The binder covers a largely helical surface of a DRBM domain-containing protein from Rhododendron griersonianum, where hydrophobic side chains lie among charged ones. It is a 69-residue minibinder that meets this surface with two helices. Every structure and binding effect described here is computed rather than measured.

Target sequence, possibly a single domain of the protein: MYIVFICTNSSKLCQLYKNRLQEYTKRLGLPSPVYQTTNEGFQHALRFRSTILVDGLSYTSIDTFLQRKTAEQYASRVALDELTRVVHGFSLSLIQDTIFCKSILNEYAVKMDLEMPTYTTIQPGGVLPVFVSNLLFNGATYTSELAKSKKEAEQLVARAVIQSIMGILSKYFLTNCSSIY

Starting binder: SRARRRLRRLRLKAALLSLDFSIALQRLGAASSSDEADELRAEIRSIRRRLREVLNEIEELEERIRRRR

Co-folded model of the target and the binder:
């Protein structure tokens, strides 16, 4: 998604993107970002576009700008958004269909050479169709929300484990780099 | 439909890659040597590249499905 900024104060806002991208590279032990900025307009009608090389990838500003600094800041925003997309573009929203959550966790356990998840489900309401599932995985125990069936309870607790794993990733990127909205 | 089944497979692949990325990042934070850290950084770059390709394919497929309506 592209957001067009109409701002006489863009230099203050845009300074954050270059700084945050620099901090991202420092945190991951990557070389500093390299900027290439060109005038795609004329000498009397400047239109700068910037391309950044970072983490072995190139990112280019969506629009052209009157100033080199502005083009570089917007290219930095594009790079930062894409580099943190792995945190956002996931998986938490993509696993809203709970029928895959157990399967995803099983495949993860296999790939990471971990013991398979172990589920224990109880019906605390007796005759009422209310279920709670406990899950033991990777040395930790998780408990589901209340569910209408045993199958749903197991999927919900599997989702909670996946969300917990992905929550650690979010903390690394969002907490240390101020969120851009 | 055939397009919807492919979309579900791509979304599953993206979820698994995201989990791989999360674990690699967690291990990088706990790395005890520069050699281990360098290997993990390379793994993270590989996972990120593959995940970007899958996400782009998902976006393209979602747009095609939307346009048929």
């Amino acid at each position: 998604m592209y957001i067009v900024f109409i701002c006489t104060n863009s230099s203050k806002l845009c300074q954050l993107y270059k700084n945050r991208l620099q901090e991202y590279t420092k945190r991951l032990g990557l070389p500093s970002p390299v900027y290439q900025t060109t005038n795609e307009g004329f000498q009397h009608a400047l239109r700068f576009r910037s391309t950044i090389l970072v983490d072995g990838l190139s990112y280019t500003s969506i629009d052209t700008f009157l100033q080199r600094k502005t083009a570089e800041q917007y290219a930095s925003r594009v790079a930062l958004d894409e580099l943190t997309r792995v945190v956002h573009g996931f998986s938490l929203s993509l696993i809203q269909d709970t029928i895959f959550c157990k399967s995803i966790l099983n495949e993860y356990a296999v790939k990471m050479d971990l013991e398979m998840p172990t589920y224990t489900t109880i019906q605390p309401g007796g005759v009422l169709p209310v279920f709670v599932s406990n899950l033991l995985f990777n040395g930790a125990t998780y408990t589901s929300e209340l569910a209408k069936s045993k199958k749903e309870a197991e999927q919900l607790v599997a989702r909670a484990v996946i969300q917990s794993i992905m929550g650690i990733l979010s903390k690394y990127f969002l907490t240390n780099c101020s969120s851009i909205y | 439909s055939r397009a919807r089944r492919r979309l579900r497979r791509l979304r599953l692949k993206a979820a698994l890659l995201s989990l791989d990325f999360s674990i690699a990042l967690q291990r990088l934070g706990a790395a005890s040597s520069s050699d281990e850290a360098d290997e993990l950084r390379a793994e993270i770059r590989s996972i990120r590249r593959r995940l970007r390709e899958v996400l782009n394919e998902i976006e393209e497929l979602e747009e095609r499905i939307r346009r048929r309506r």

Each candidate is made from the best design so far and compared with it. Mutations are always in the binder.

Binder Ser18, in the first helix, rests on target Phe90. Could p.Ser18Gln give a tighter hold on the target? No, the predicted hold stays similar. Glutamine keeps that contact and hydrogen-bonds to the backbone of target Val86, but contacts lost elsewhere may offset the gain. The starting design stays.

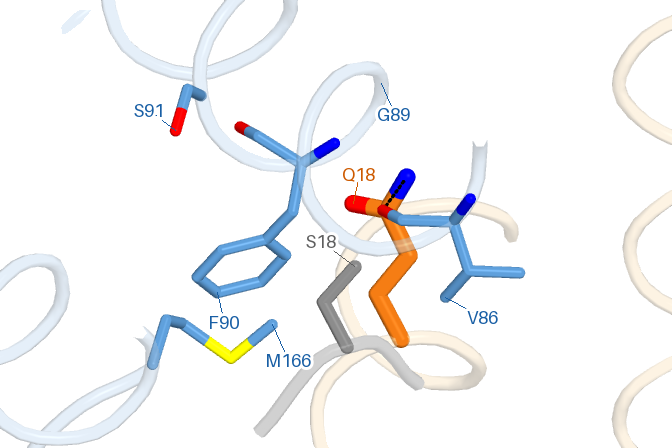
p.Ser18Gln near target Val86 and Phe90, with the old side chain gray, the new one orange and the target blue. Each close-up shows one of several predicted models, with close polar atoms joined by dashes; only those that persist from model to model count as bonds in the text.

Could p.Gln26Arg, at a first-helix residue that grazes target Ile168, weaken the interaction? Unlikely; it is predicted to stay similar. Arginine only brushes target Tyr108 and Met112, apparently trading one marginal contact for another, and is not kept.

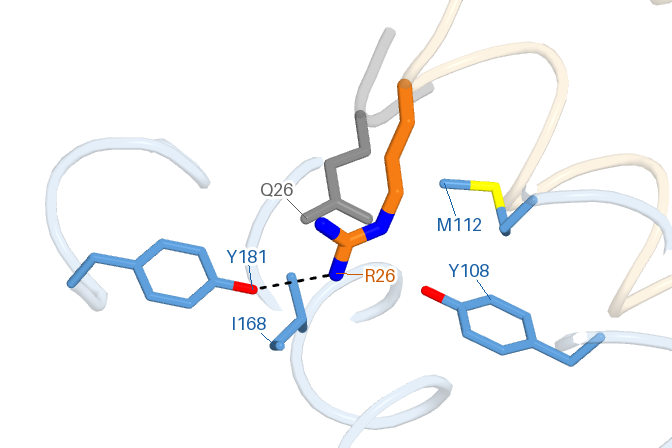
p.Gln26Arg with target Tyr108, Met112 and Ile168.

In the first helix, Leu12 lies against target Ile104 and Asp20 skims target Lys111. Does p.Leu12Lys/p.Asp20Val improve binding, or is it a liability? It is a predicted liability and is dropped. The binder cannot be placed reliably on the target. Putting a charge beside isoleucine and removing an acid near lysine could each be costly.

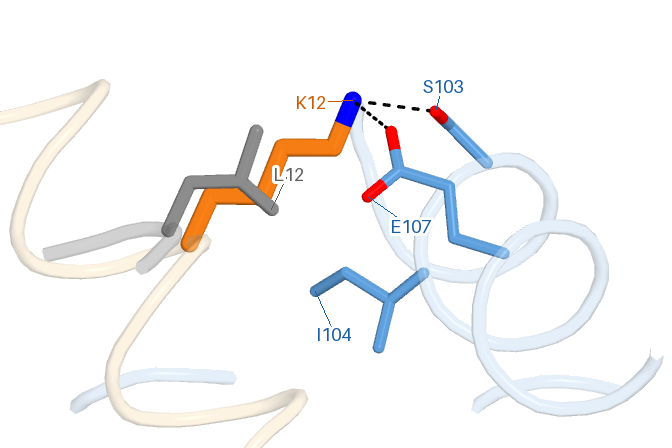
p.Leu12Lys with target Ser103, Ile104 and Glu107.

First-helix Ser22 lightly touches target Ile165 and Leu169. How is the thermodynamic favourability of binding affected by p.Ser22Gly? It is predicted to go up, making this the best design so far. Glycine itself hardly meets the target, but binder Ser18 gains a hydrogen bond to the backbone of target Val86, and other contacts shift. Removing the side chain may let the helix settle differently, though the contacts give no clear explanation.

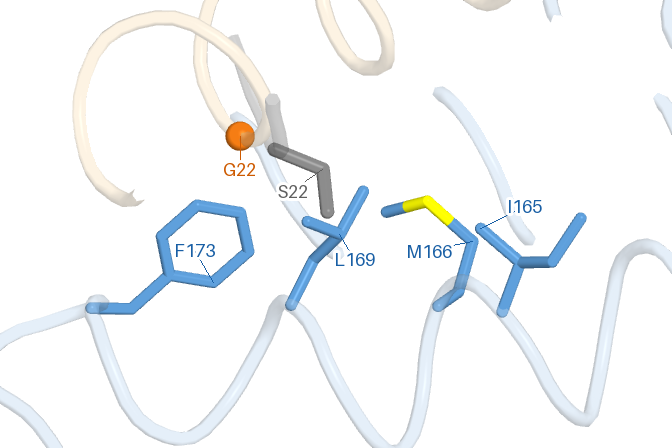
p.Ser22Gly with target Ile165, Leu169 and Phe173.

Arg8, early in the first helix, forms a salt bridge with target Asp97 and leans on target Phe100. Does p.Arg8Ser make the association less stable? No, computed stability is about the same. Serine hydrogen-bonds to Asp97 and still meets Phe100, so the salt bridge seems dispensable. Arginine stays for now.

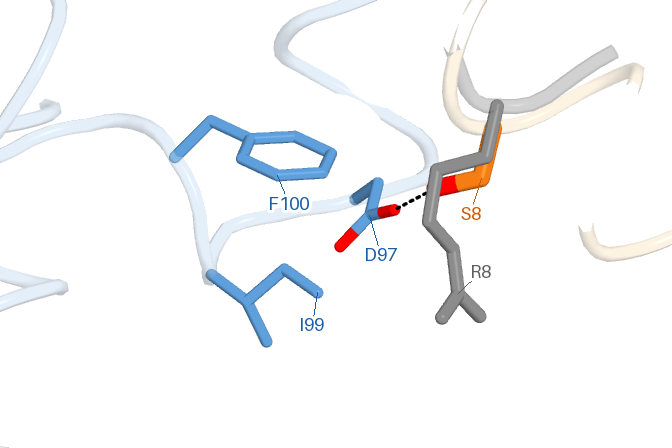
p.Arg8Ser with target Asp97 and Phe100.

First-helix Arg9 has no lasting target contact, while second-helix Arg48 touches target Leu30 and pairs with target Asp55. Could p.Arg9Leu/p.Arg48Phe tighten the hold? Yes, a much tighter hold is predicted, and both mutations are carried forward. Leu9 reaches target Phe100, and Phe48 gives up the salt bridge to nestle among target Leu28, Leu83, Val86 and Val87. Covering these nonpolar surfaces probably drives the gain, but neither mutation can be credited alone.

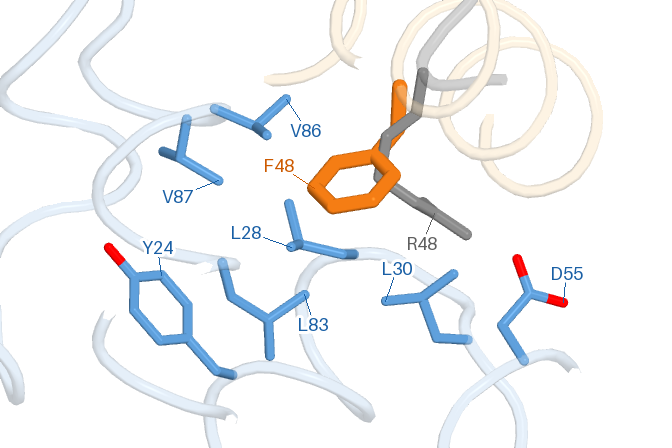
p.Arg48Phe with target Leu28, Asp55, Leu83, Val86 and Val87.

Binder Gln26 now lies against target Leu169 and Tyr172. Could p.Gln26Met weaken the interaction? Yes, the prediction is that it does, so glutamine stays. Methionine keeps both partners and adds target Met112, while binder Phe48 loses target Val87. The local contacts do not explain the decline.

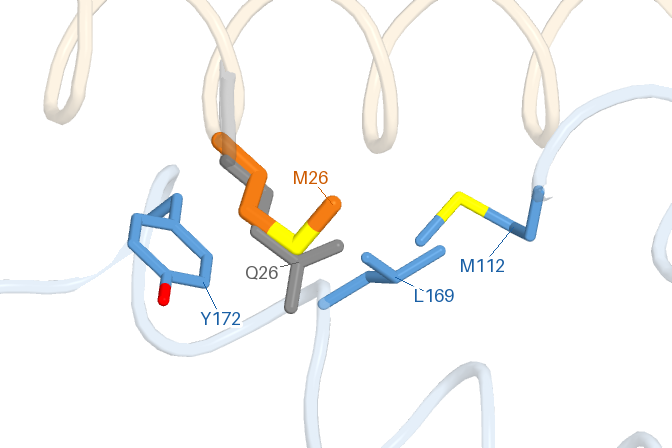
p.Gln26Met with target Met112, Leu169 and Tyr172.

In the second helix, Leu55 touches target Val86 and Asn56 hydrogen-bonds to target Arg85. Is p.Leu55Lys/p.Asn56His an improvement or a liability? It is a liability for predicted binding and is set aside. Lysine brings a positive charge close to Arg85, while histidine loses the hydrogen bond and only grazes target Glu82. Repulsion and the missing bond may both contribute.

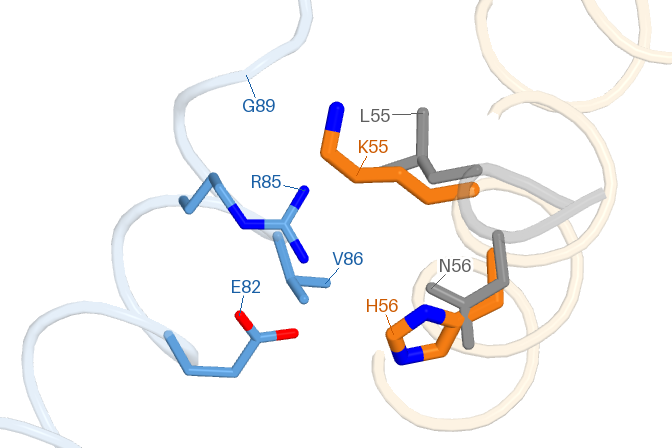
p.Leu55Lys/p.Asn56His with target Glu82, Arg85 and Val86.

Binder Arg8 still engages target Asp97 and Phe100, and binder Leu12 sits on target Phe100 and Ile104. How does p.Arg8Ser/p.Leu12Tyr affect the favourability of binding? It rises in the prediction, and this becomes the best design so far. Ser8 makes only faint contact, but Tyr12 spreads over target Phe100, Ser103 and Ile104 and hydrogen-bonds to target Glu107. Since p.Arg8Ser alone was neutral in an earlier design, tyrosine is the likelier source, with a ring for the nonpolar patch and a hydroxyl for its acidic edge.

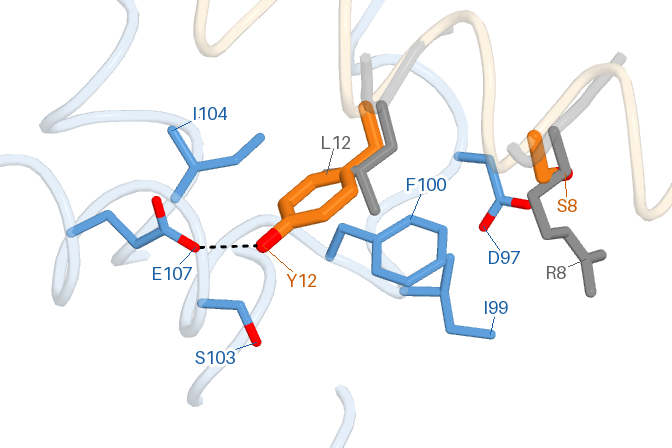
p.Arg8Ser/p.Leu12Tyr with target Asp97, Phe100, Ile104 and Glu107.

Does p.Leu9Phe, replacing the leucine that rests on target Phe100, make the association less stable? No, predicted stability hardly changes. The new ring only skims Phe100, so its extra bulk seems to offer nothing. Leucine remains.

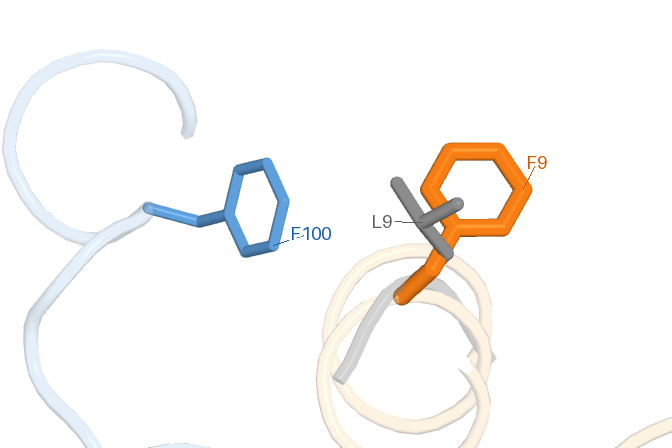
p.Leu9Phe beside target Phe100.

Late in the first helix, Leu25 meets target Tyr172 and Phe173, while Gly29 has no consistent partner. Could p.Leu25Gln/p.Gly29Tyr give a tighter hold? No, the modelled hold is similar, and the pair is not adopted. Glutamine keeps both aromatic neighbours and tyrosine also reaches Tyr172. This edge may be tolerant, or the two effects may cancel.

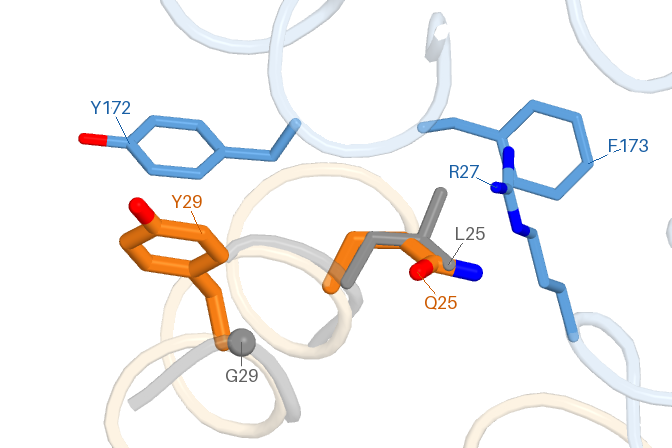
p.Leu25Gln/p.Gly29Tyr with target Tyr172 and Phe173.

First-helix Ala14 sits against target Leu94, and second-helix Glu59 brushes target Arg85. Could p.Ala14Ser/p.Glu59Asp weaken the interaction? Yes, it is predicted to weaken it greatly, and the candidate is discarded. Asp59 forms a salt bridge with Arg85, but Ser14 and binder Arg11 both lose Leu94. A hydroxyl may suit that nonpolar spot poorly, and both new residues favour helices less, though the cause is not isolated.

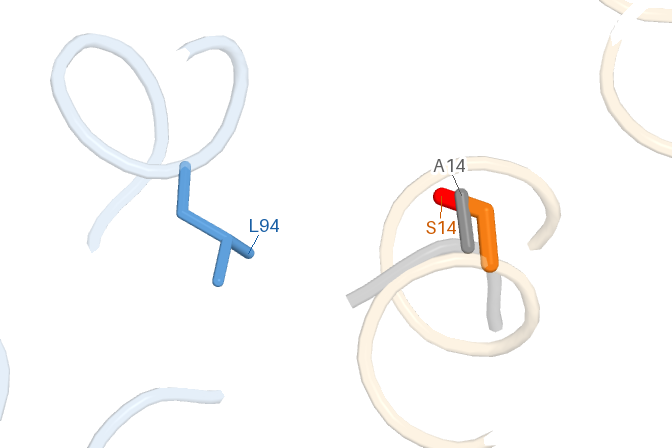
p.Ala14Ser beside target Leu94.

Binder Phe48 sits among target Leu28, Leu83, Val86 and Val87. Does p.Phe48Tyr improve binding, or is it a liability? Neither; it is predicted to be neutral. Tyrosine keeps these contacts and adds target Leu30, with no hydrogen bond to the target, suggesting that the shared ring does the work. Phenylalanine is retained.

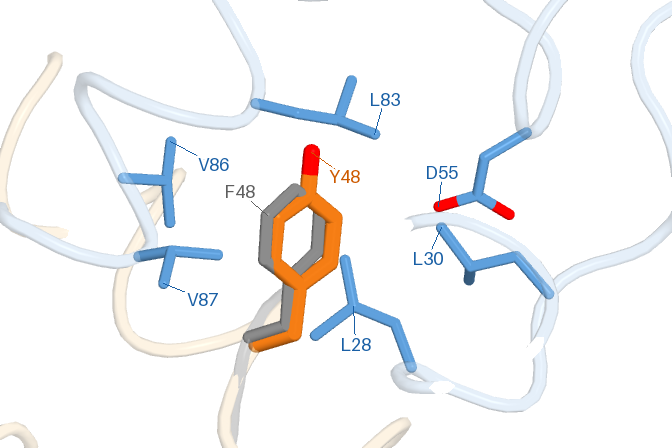
p.Phe48Tyr with target Leu28, Leu30, Leu83, Val86 and Val87.

In the first helix, Leu19 contacts target Tyr108 and Met166, while Arg27 grazes target Lys111 and Met112. What does p.Leu19Ser/p.Arg27Phe do to the favourability of binding? The computed favourability falls sharply, and neither mutation is kept. No dependable bound arrangement emerges. Serine would plausibly leave a hydrophobic hollow unfilled, although Phe27 may share the blame.

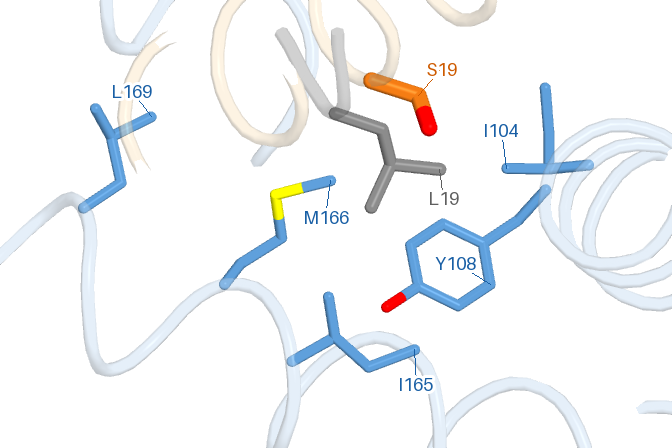
p.Leu19Ser with target Ile104, Tyr108 and Met166.

Does p.Leu19Phe/p.Phe48His, changing that same leucine and the ring beside target Leu28, Leu83, Val86 and Val87, make the association less stable? Yes, it is predicted to be less stable, so the pair is dropped. Phe19 reaches further, adding target residues such as Phe90, Ile162 and Leu169. His48 hydrogen-bonds to target Tyr24 and the Leu83 backbone but loses Leu28 and Val87. Polarity at 48 or crowding at 19 could outweigh the new contacts.

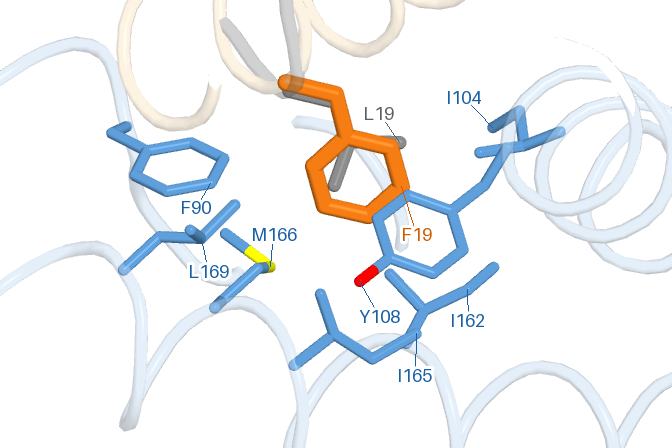
p.Leu19Phe with target Phe90, Tyr108, Ile162, Met166 and Leu169.

Binder Leu25 and Gln26 both touch target Tyr172, and Leu25 also meets target Phe173. Could p.Leu25Trp/p.Gln26Tyr tighten the hold? No, the expected hold stays similar, and the candidate is not taken forward. Tyr26 stays on Tyr172, while Trp25 extends to target Tyr24, Arg27, Leu28 and Cys177 and hydrogen-bonds to target Asn176. Why this broader contact brings no gain is unclear.

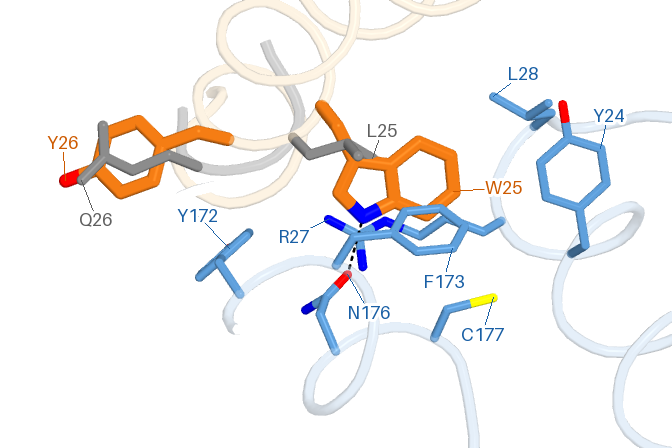
p.Leu25Trp/p.Gln26Tyr with target Tyr24, Tyr172, Phe173 and Asn176.

First-helix Leu16 lies on target Ile104 and Glu107, and second-helix Arg41 touches target Gly29. Could p.Leu16Tyr/p.Arg41Leu weaken the interaction? Yes, a large weakening is predicted, and the pair is discarded. The binder's position becomes too uncertain to read contacts from. Tyrosine may be too bulky here, or leucine may be a poor substitute for arginine beside the target's loop.

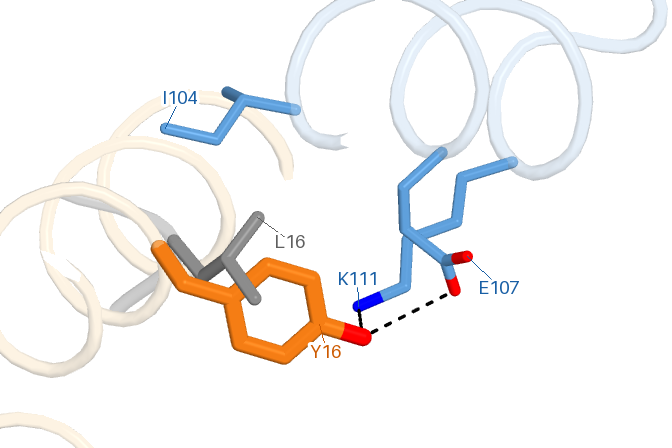
p.Leu16Tyr with target Ile104, Glu107 and Lys111.

The best design overall carries p.Arg8Ser/p.Arg9Leu/p.Leu12Tyr/p.Ser22Gly/p.Arg48Phe. It is predicted to bind far better than the starting design, with a confidently modelled interface.

Final binder: SRARRRLSLLRYKAALLSLDFGIALQRLGAASSSDEADELRAEIRSIFRRLREVLNEIEELEERIRRRR

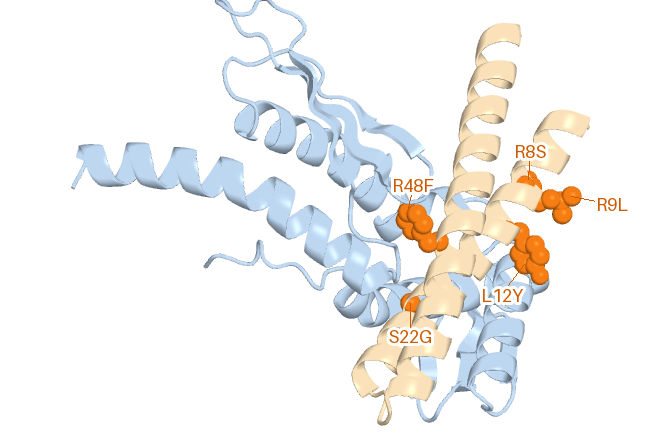
The final complex, with the target pale blue, the binder pale orange and side chains that differ from the start as orange spheres.

The predictions favour a binder that covers this target's hydrophobic patches with well-fitting side chains. Binder position 48 suits phenylalanine or tyrosine against target Leu28, Leu83, Val86 and Val87. Tyrosine at 12 spans target Phe100 and Ile104 and bonds to Glu107, with leucine or phenylalanine at 9 alongside. Glycine is preferred to serine at 22. Alanine at 14 and leucines at 16 and 19 are best left alone, although that evidence comes from paired mutations. Around these, the final model has binder Asp20 pairing with target Lys111, binder Arg49 and Arg52 with target Asp55, and binder Asn56 with target Arg85.

The predictions argue against methionine at 26 and, less certainly, against a positive charge facing target Arg85 or polar replacements at binder positions 14, 19 and 48. Lysine at 12 is similarly suspect. Extra bulk at 25 and 26 brings no predicted benefit, so added contacts alone are a poor guide to a better design.